# Side-chain recognition between an antibody Fv and a high-potential iron-sulfur protein

Target, a high-potential iron-sulfur protein from Pseudomonadota: MKPSRRIWLKNVAAGLAAAPWLARSAFAQAKASKEAMKYQDQPKDGQRCDTCTQFDPGAKPGAQGTCKVVDGPISPSGWCIAYVKKS

Starting antibody Fv: VH: EVQLQQSGTVLARPGASVKMSCEASGYTFTHHYMHWVKQRPGQGLEWIGAIDLSDGDTSYIQKFKGKAKLTAVTSTTSVYMELSSLTNEDSAVYYCTLTQGYNALAYWGQGTLVTVSA VL: EIVLTQSPVTLSVTPGDSVSLSCRASRDIQILLHWFQQTSHESPRLLIKYASILESGIPSRFSGSGSGTDFTLSINSVETEDFGMYFCQQNYRKLSTFGGGTKLEIK

Predicted structure:
Amino acid sequence: MKPSRRIWLKNVAAGLAAAPWLARSAFAQAKASKEAMKYQDQPKDGQRCDTCTQFDPGAKPGAQGTCKVVDGPISPSGWCIAYVKKS
Amino acid sequence: EVQLQQSGTVLARPGASVKMSCEASGYTFTHHYMHWVKQRPGQGLEWIGAIDLSDGDTSYIQKFKGKAKLTAVTSTTSVYMELSSLTNEDSAVYYCTLTQGYNALAYWGQGTLVTVSA
Amino acid sequence: EIVLTQSPVTLSVTPGDSVSLSCRASRDIQILLHWFQQTSHESPRLLIKYASILESGIPSRFSGSGSGTDFTLSINSVETEDFGMYFCQQNYRKLSTFGGGTKLEIK
């Protein structure tokens, strides 16, 4: 078996602040491209990334965040085919 | 490393209920789902449902509504599935599988064998 | 609920052969289709996600293709550890289903 994903994901040079240590156990499942997932920067049928379970917000309100499924910067007003409404 | 440990083999009589557990380690519960999958001996896989570990919201395939009940205890990293009104058709291995977001089923427990017999 | 139909039910091959397994969806699921391997009494293992993305740690002889309703898992030069069951699974929205499976067996 290859070395643990947790081990090789660790940034040896990163002086990470004591961010909630929770982030270092959340190694990624590999993501799909925006094109493959039909990502768009606008909502679709009232669905938008900031109401999606997949979305992690950026540092400021309205800023681009990330998605657990789709690669790259994600607009909070965007959408893709992997949309799942947050409860 | 994400590890899912499931509870041990259950022997049960028809009409009874069983509650089995799945415990996740090395993991955070902020935006994760636990999915449950049934496999009868020599048969394929059946998705039962999933529970959102952030708020306890559940989704079930129609066949399992009223049969399976998913609950979670966020403070202890444990998820439970209860099967009620057991019949021989419920004899199977039951897997838990954890996803980051609603995603591909990458992390699987070892399965819990349930045998229902008189 | 979305039905996934896998074919063939059984595929008998010799190590070194290249094979293709089919999965067809009852409606357009775009690329929200994933492939799993299950060998002998073990938990299923994710091979391919979103139709064509190889999961980390999976050998490159596995590949996936397709979109919409027709999907294919390909194995170039089957190895002895590849024999077992293969399942497709869709997660379009919140309700998931599996296909009935294809058994890959040694001839």
């Amino acid at each position: 078996m290859k070395p643990s994903r947790r081990i090789w994901l660790k940034n040896v040079a990163a002086g990470l602040a004591a961010a909630p240590w929770l982030a270092r156990s959340a190694f990624a499942q590999a993501k799909a491209s925006k094109e493959a997932m039909k990502y768009q920067d606008q909502p679709k049928d009232g669905q938008r990334c900031d109401t999606c379970t997949q979305f992690d917000p950026g540092a400021k309100p309205g800023a681009q965040g990330t998605c657990k499924v789709v690669d790259g910067p994600i607009s909070p007003s965007g959408w893709c085919i992997a949309y799942v409404k947050k409860s | 490393e994400v590890q899912l440990q499931q509870s041990g083999t259950v022997l049960a009589r028809p009409g009874a209920s069983v509650k089995m557990s799945c415990e996740a380690s090395g993991y955070t519960f902020t935006h994760h789902y636990m999915h449950w999958v049934k496999q009868r001996p020599g048969q394929g896989l059946e998705w039962i449902g999933a529970i959102d570990l952030s708020d306890g919201d559940t989704s079930y395939i129609q066949k399992f509504k009223g049969k399976a009940k998913l609950t979670a205890v966020t403070s202890t990293t444990s998820v439970y599935m209860e099967l009620s009104s057991l019949t021989n058709e419920d004899s199977a291995v039951y897997y838990c599988t954890l996803t980051q977001g609603y995603n591909a089923l990458a992390y699987w427990g070892q399965g819990t064998l349930v045998t229902v017999s008189a | 609920e979305i039905v996934l139909t896998q074919s063939p039910v059984t595929l008998s091959v010799t190590p070194g052969d290249s094979v293709s397994l089919s999965c067809r969806a009852s409606r357009d699921i775009q690329i929200l289709l994933h492939w799993f391997q299950q060998t002998s009494h073990e938990s299923p293992r994710l091979l391919i996600k979103y139709a064509s993305i190889l999961e980390s740690g999976i050998p490159s002889r596995f590949s996936g293709s397709g979109s919409g309703t027709d999907f294919t898992l390909s194995i170039n030069s089957v190895e002895t550890e590849d024999f077992g069951m293969y399942f497709c699974q869709q997660n379009y929205r919140k309700l998931s289903t599996f296909g009935g499976g294809t058994k890959l067996e040694i001839k």

The site consisted mostly of target loops, including S25–A32, T53–Q54, K68–V69 and I81–S87, together with the helical A36 and M37. Antibody residues carry the prefix H: (heavy chain) or L: (light chain), and unprefixed residues belong to the target. Numbering runs sequentially along each chain.

Each mutant was built on, and compared with, the best design so far, called the template. Every structure and every gain, loss or tie was computed rather than measured.

## 1. L:L32Y and L:K94Y

L:L32 in CDR-L1 grazed M37 and I81, while L:K94 in CDR-L3 rested against V84. Relative to the template, replacing both with tyrosine was predicted to disfavor complex formation. The mutant could not be placed reliably on the target. The rings may have been too bulky, but neither could be blamed individually. The starting design remained the template.

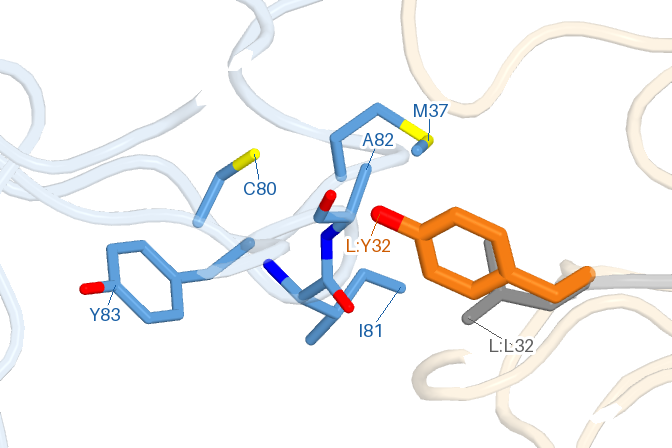
L:L32Y near M37, I81 and A82, overlaid on the template's pose, with the old side chain gray, the new one orange and target residues blue. Dashes in these pictures mark polar contacts in a single prediction; the text follows the consensus of the predictions, so the two can differ.

## 2. H:Y107F, L:Q30M and L:K49R

H:Y107 in CDR-H3 lay against F27, L:Q30 in CDR-L1 touched I81, and the framework residue L:K49 hydrogen-bonded to the A30 backbone. The modelled hold on the target became tighter, and this mutant became the template.

The pose shifted. H:F107 met both F27 and Q29, L:M30 stayed on I81, and L:R49 only brushed A30–A32. Elsewhere, H:Y27 gained packing with F27, and H:Y102 with Q54. Removing polar groups beside hydrophobic F27 and I81 plausibly helped, although the three contributions were not separated.

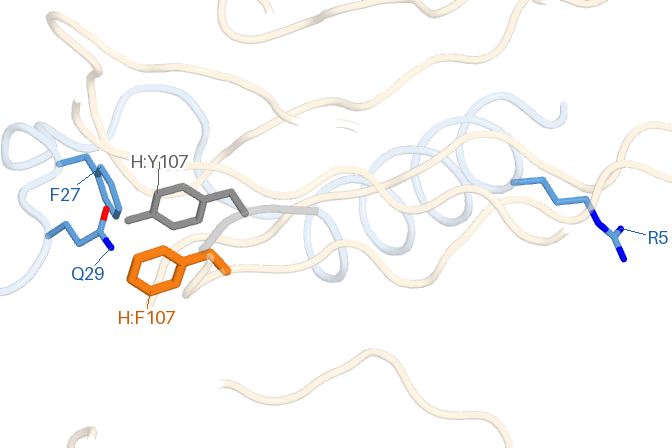
H:Y107F with target residues R5, F27 and Q29.

## 3. H:N103L and L:L32F

H:N103 in CDR-H3 sat against Q29, and L:L32 now packed against I81. The two mutations were expected to weaken the complex greatly. No dependable pose emerged. A lost polar amide or an oversized ring could have been responsible, and the template was kept.

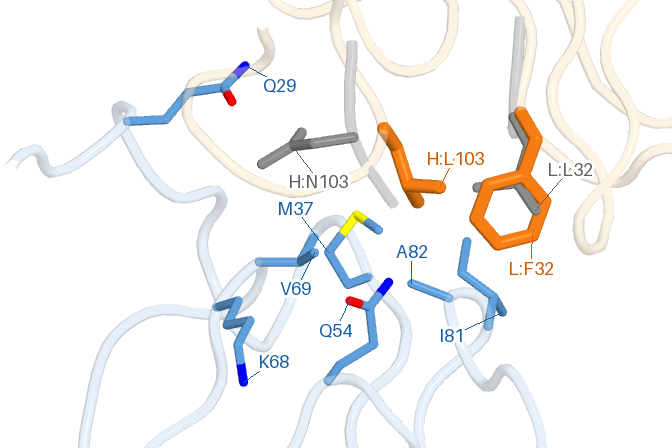
H:N103L and L:L32F overlaid on the template's pose, near Q29, K68, I81 and A82.

## 4. H:G26P and L:I31N

H:G26 in CDR-H1 lay just within reach of R24, and L:I31 in CDR-L1 leaned on I81. Engineered into the template, the pair loosened predicted binding and was discarded.

H:P26 made no lasting contact. L:N31 kept I81 and hydrogen-bonded to the A36 backbone, while H:D57 bonded to S87 and L:L32 reached A82. These gains did not explain the decline. Proline may have strained its loop, or burying an amide may have cost more than its bond repaid.

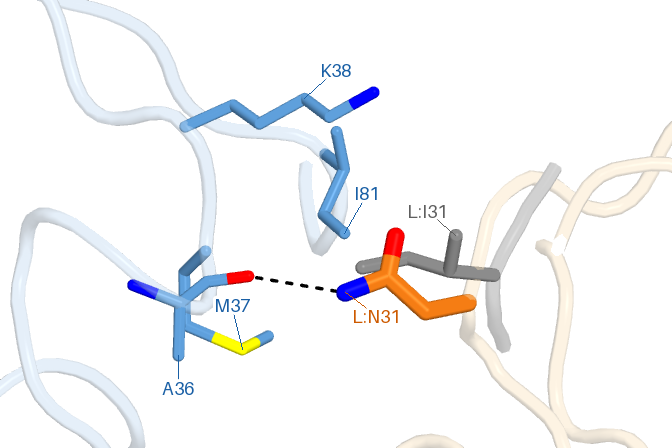
L:I31N with A36, M37, K38 and I81.

## 5. L:L32I

The leucine touching I81 was exchanged for its isomer. In the model, complex formation seemed essentially unaffected, so the template stood.

L:I32 still touched I81. H:Y33 gained a hydrogen bond and packing with T53, and H:D57 bonded to S87, but H:Y102 lost its packing against Q54. The position apparently tolerated different branching at the same size and hydrophobicity.

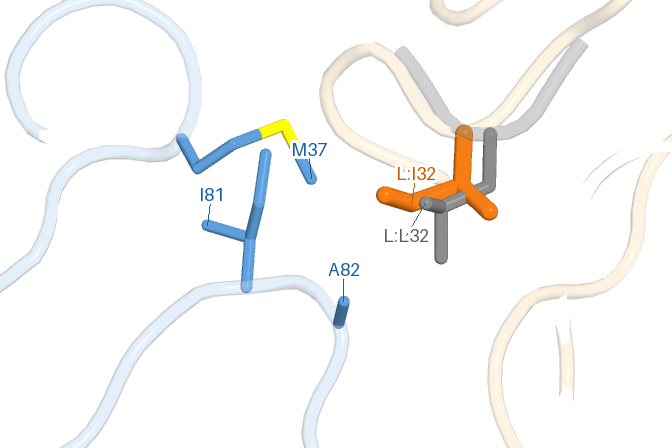
L:L32I with M37, I81 and A82.

## 6. L:L32F

The same leucine beside I81 was changed to phenylalanine, this time alone. The computed hold on the target was far looser, and leucine was retained.

The ring reached both I81 and A82, but the pose moved and L:K94 lost V84. A rigid aromatic group probably could not fit without displacing the antibody. That would also be consistent with mutants 1 and 3, which carried rings here.

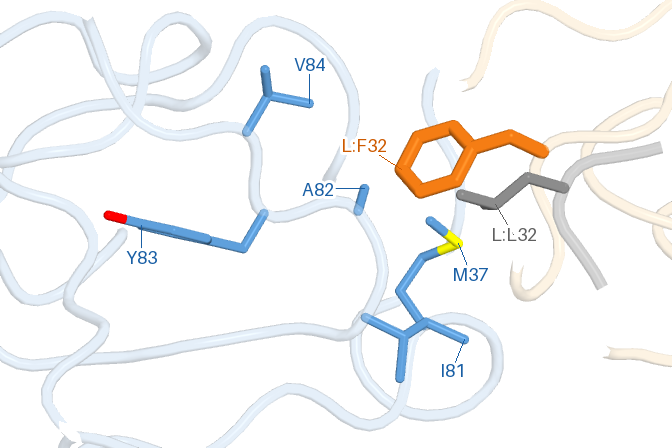
L:L32F with M37 and I81–V84.

## 7. H:Q100D, L:L32M and L:Y50N

H:Q100 in CDR-H3 bonded to Q29 through both backbone and side chain, and also touched K68. L:L32 contacted I81, and L:Y50 in CDR-L2 covered M37 and V69. The triple mutation was expected to weaken the complex severely and was not kept.

The model gave no trustworthy arrangement of the partners. Shortening H:Q100 and removing the L:Y50 ring may each have cost contact, but their effects were entangled with that of the methionine.

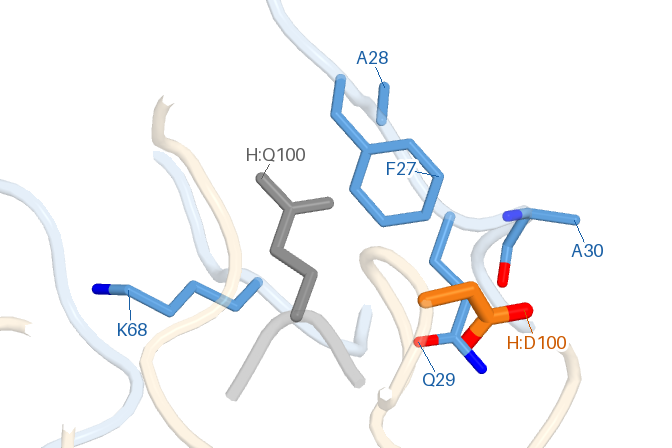
H:Q100D overlaid on the template's pose, beside F27–A30 and K68.

## 8. H:N103R

H:N103 offered a small, neutral side chain to Q29. Introducing arginine loosened predicted binding drastically, and the asparagine stayed.

H:R103 packed against Q29 and K68 and hydrogen-bonded to both backbones, but brought its positive charge close to K31. The pose shifted, H:A106 met Q29, and H:Q100 lost its side-chain bond to the Q29 backbone. Charge repulsion and crowding probably outweighed the added contacts.

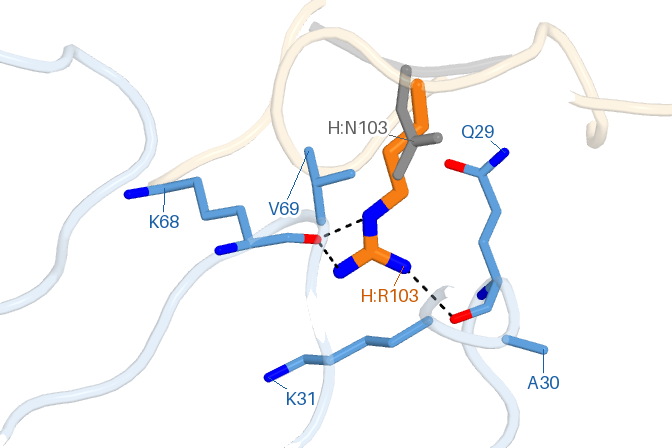
H:N103R with Q29, K31 and K68, the template overlaid on the mutant's pose.

## 9. H:Y102F and H:A104P

In CDR-H3, H:Y102 packed against Q54 and V84. Its backbone bonded to Q54, and that of H:A104 bonded to Q29. Compared with the template, the double mutation seemed to disfavor the modelled complex, and it was dropped.

Both backbone bonds survived, and H:F102 kept V84 but no longer packed against Q54. H:Y27 gained A23 and R24, and H:Q100 gained F27. The missing hydroxyl or the stiffening effect of proline may have mattered, though the contacts gave no clear answer.

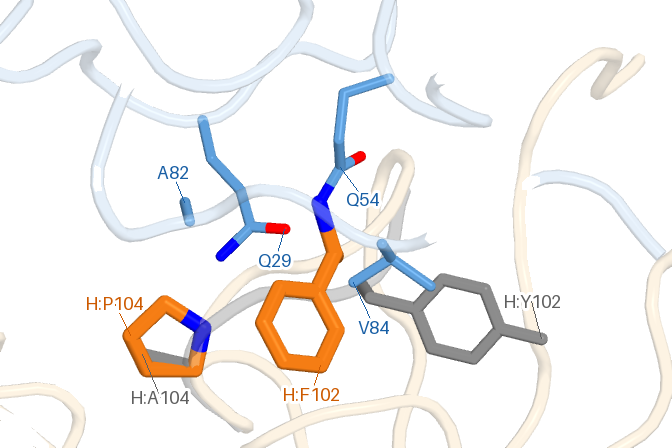
H:Y102F and H:A104P with Q29, Q54 and V84, the template overlaid on the mutant's pose.

## 10. H:Q100N and L:R93N

H:Q100 spanned Q29 and K68, whereas L:R93 in CDR-L3 only skimmed V84. With asparagine at both positions, the predicted hold was much looser, leaving the template in place.

The binding geometry was too uncertain to read. As in mutant 7, a shorter residue at H:100 may have fallen short of its partners, but the loss of L:R93 could also have contributed.

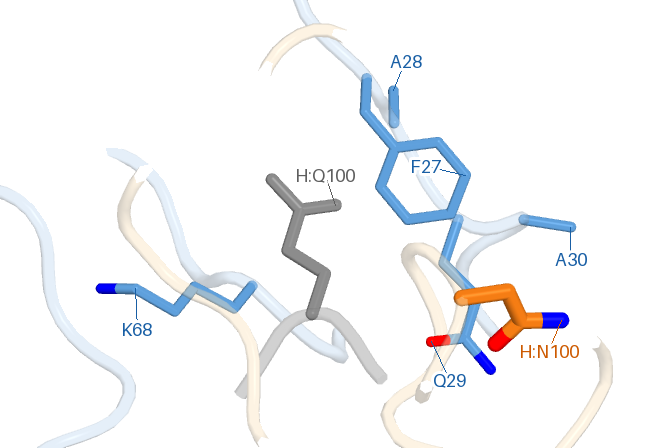
H:Q100N overlaid on the template's pose, beside F27–A30 and K68.

## 11. L:Y50D

The L:Y50 ring lay across M37 and V69. Aspartate in its place was expected to weaken the complex sharply and was rejected.

No convincing pose was found. This single mutation suggested that the hydrophobic patch needed a broad cover, which a small, charged side chain could not supply. The same loss may have hurt mutant 7.

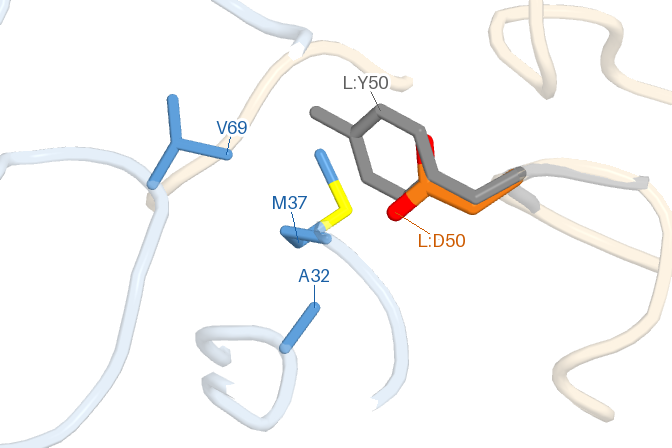
L:Y50D overlaid on the template's pose, near A32, M37 and V69.

## 12. H:F29L and H:Q100Y

H:F29 in CDR-H1 touched F27, and H:Q100 engaged Q29 and K68. Built into the template, these mutations tightened predicted binding, and both were carried forward.

H:L29 had no persistent target contact. H:Y100 gave up the side-chain bond to Q29 but kept the backbone bond, and spread over F27, A28, Q29 and K68. H:Y33 engaged T53 and H:D57 bonded to S87, while H:Y102 lost its Q54 packing. Broader coverage by tyrosine was a plausible cause, consistent with the poor showing of shorter residues there, although H:F29L may have helped indirectly.

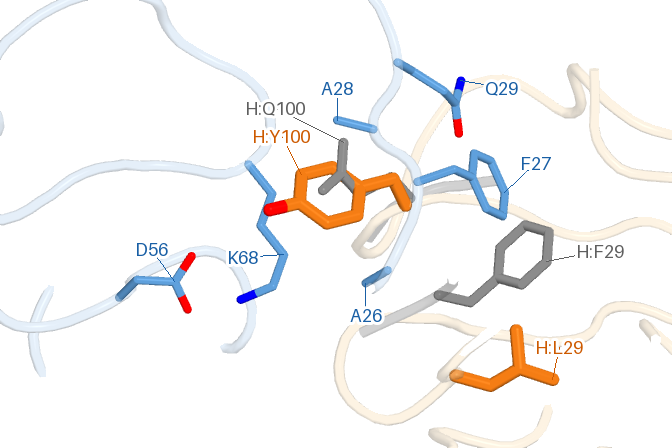
H:Q100Y and H:F29L with A26–Q29, D56 and K68.

## 13. H:F107L

H:F107 contacted F27 and Q29. Relative to the template, leucine was predicted to favor complex formation, and the mutant became the new template.

H:L107 touched only F27, so added contact could not account for the gain. A smaller, more adaptable hydrophobic group may simply have fitted the target's ring better.

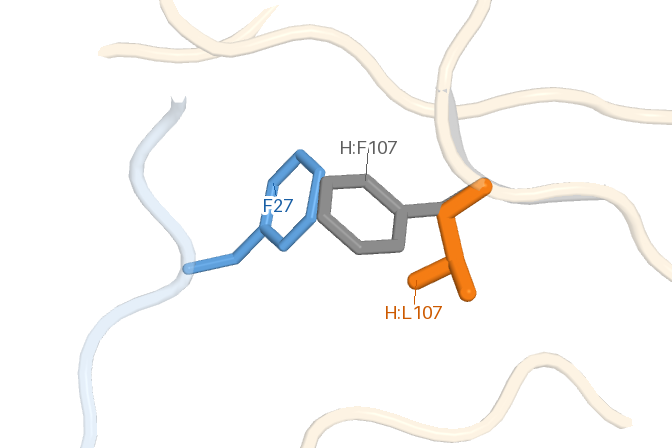
H:F107L beside F27, the template overlaid on the mutant's pose.

## 14. H:D52V and H:L107P

H:D52 in CDR-H2 formed a salt bridge with K86, and H:L107 rested on F27. The computed hold became far looser, and neither mutation was adopted.

The mutant had no well-defined pose. Valine could not pair with the lysine's charge, and proline may have distorted the base of CDR-H3. Either might have sufficed.

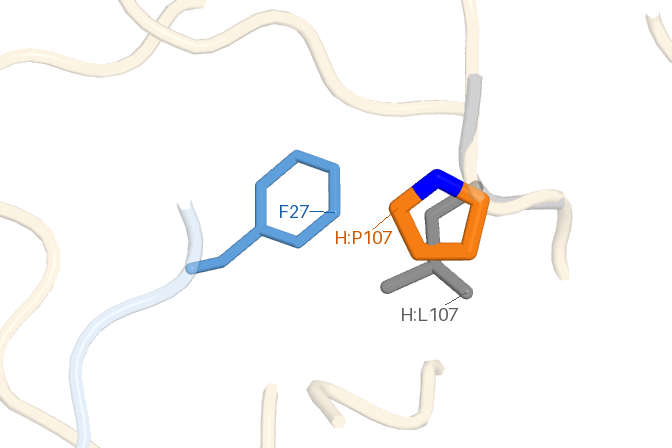
H:L107P beside F27, overlaid on the template's pose.

## 15. H:H31Y

H:H31 in CDR-H1 packed against K68. Tyrosine was expected to weaken the complex, so histidine was kept.

H:Y31 still touched K68, while in the other chain L:R93 lost a hydrogen bond to the I81 backbone. The larger ring gained no new partner and may have nudged the interface out of register.

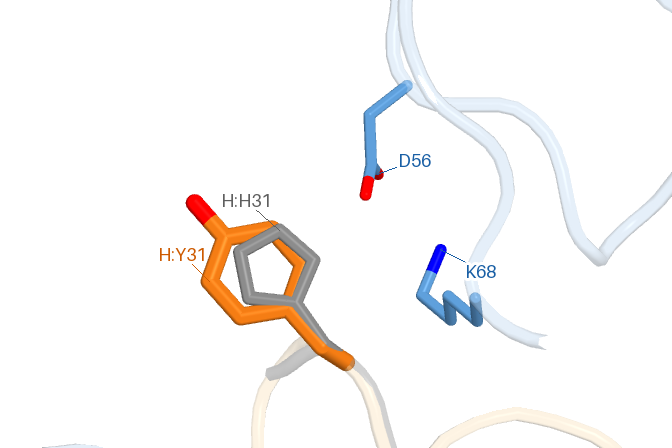
H:H31Y with D56 and K68.

## 16. H:L98S, L:L32V and L:Y50G

H:L98 in CDR-H3 contacted F27, L:L32 lay against I81 and A82, and L:Y50 covered M37 and V69. Engineered into the template, the three mutations greatly loosened predicted binding and were set aside.

No pose could be assigned with confidence. Each mutation trimmed a side chain from a hydrophobic contact. Given mutant 11, losing L:Y50 was a likely contributor, but the individual costs were unknown.

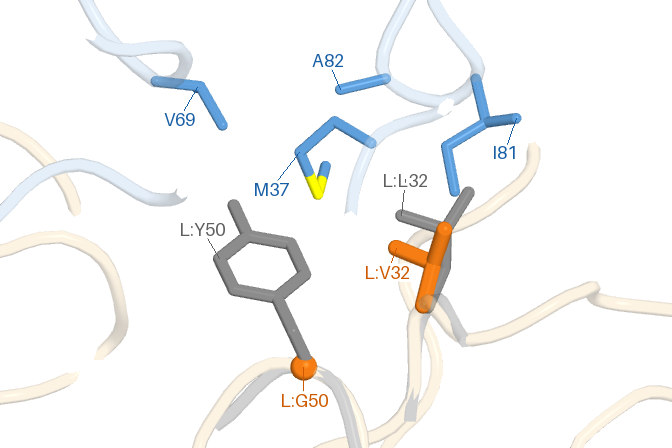
L:L32V and L:Y50G overlaid on the template's pose, near M37, V69, I81 and A82.

## What the target favored

The best design was mutant 13, which carried H:F29L, H:Q100Y, H:Y107L, L:Q30M and L:K49R. It was predicted to bind far better than the starting Fv, with moderate confidence in the modelled interface.

Final sequence: VH: EVQLQQSGTVLARPGASVKMSCEASGYTLTHHYMHWVKQRPGQGLEWIGAIDLSDGDTSYIQKFKGKAKLTAVTSTTSVYMELSSLTNEDSAVYYCTLTYGYNALALWGQGTLVTVSA VL: EIVLTQSPVTLSVTPGDSVSLSCRASRDIMILLHWFQQTSHESPRLLIRYASILESGIPSRFSGSGSGTDFTLSINSVETEDFGMYFCQQNYRKLSTFGGGTKLEIK

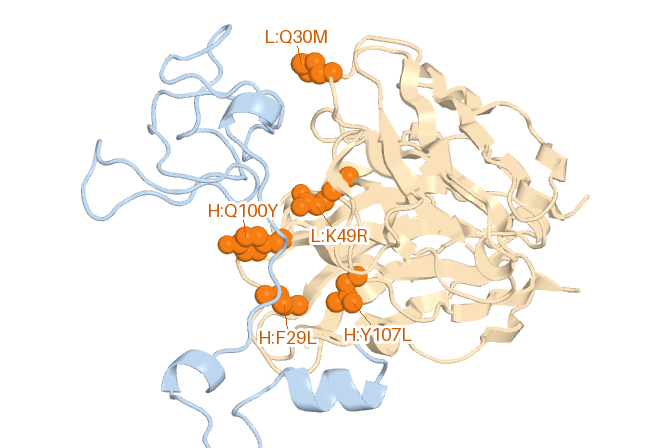
The whole final complex, with the target pale blue, the antibody pale orange and side chains differing from the start as orange spheres.

The predictions favored hydrophobic enclosure of F27 by H:V2, H:Y27, H:L98 and H:L107, with leucine preferred to phenylalanine at H:107. Beside it, the best design placed a broad tyrosine at H:100 across A28, Q29 and K68, and kept the small, neutral H:N103 and the compact H:H31. Backbone hydrogen bonds tied CDR-H3 to Q29 and Q54.

In the light chain, the predictions favored an aromatic cover for M37 and V69 at L:50, and aliphatic residues at L:30–32 around I81, with leucine or isoleucine at L:32. Polar contacts completed the modelled interface, though none was tested alone. H:D52 and H:D55 paired with K86, H:Y33 bonded to T53, H:D57 and L:K94 bonded to S87, and L:R49 and L:R93 bonded to the target's backbone.

The clearest things to avoid were a ring at L:32, arginine at H:103 near K31, aspartate at L:50 and tyrosine at H:31. Mutants that shortened H:100 or introduced proline into a heavy-chain loop also fared poorly, although always alongside other mutations. Throughout, the predictions appeared to reward side chains of fitting size and charge more than extra contacts.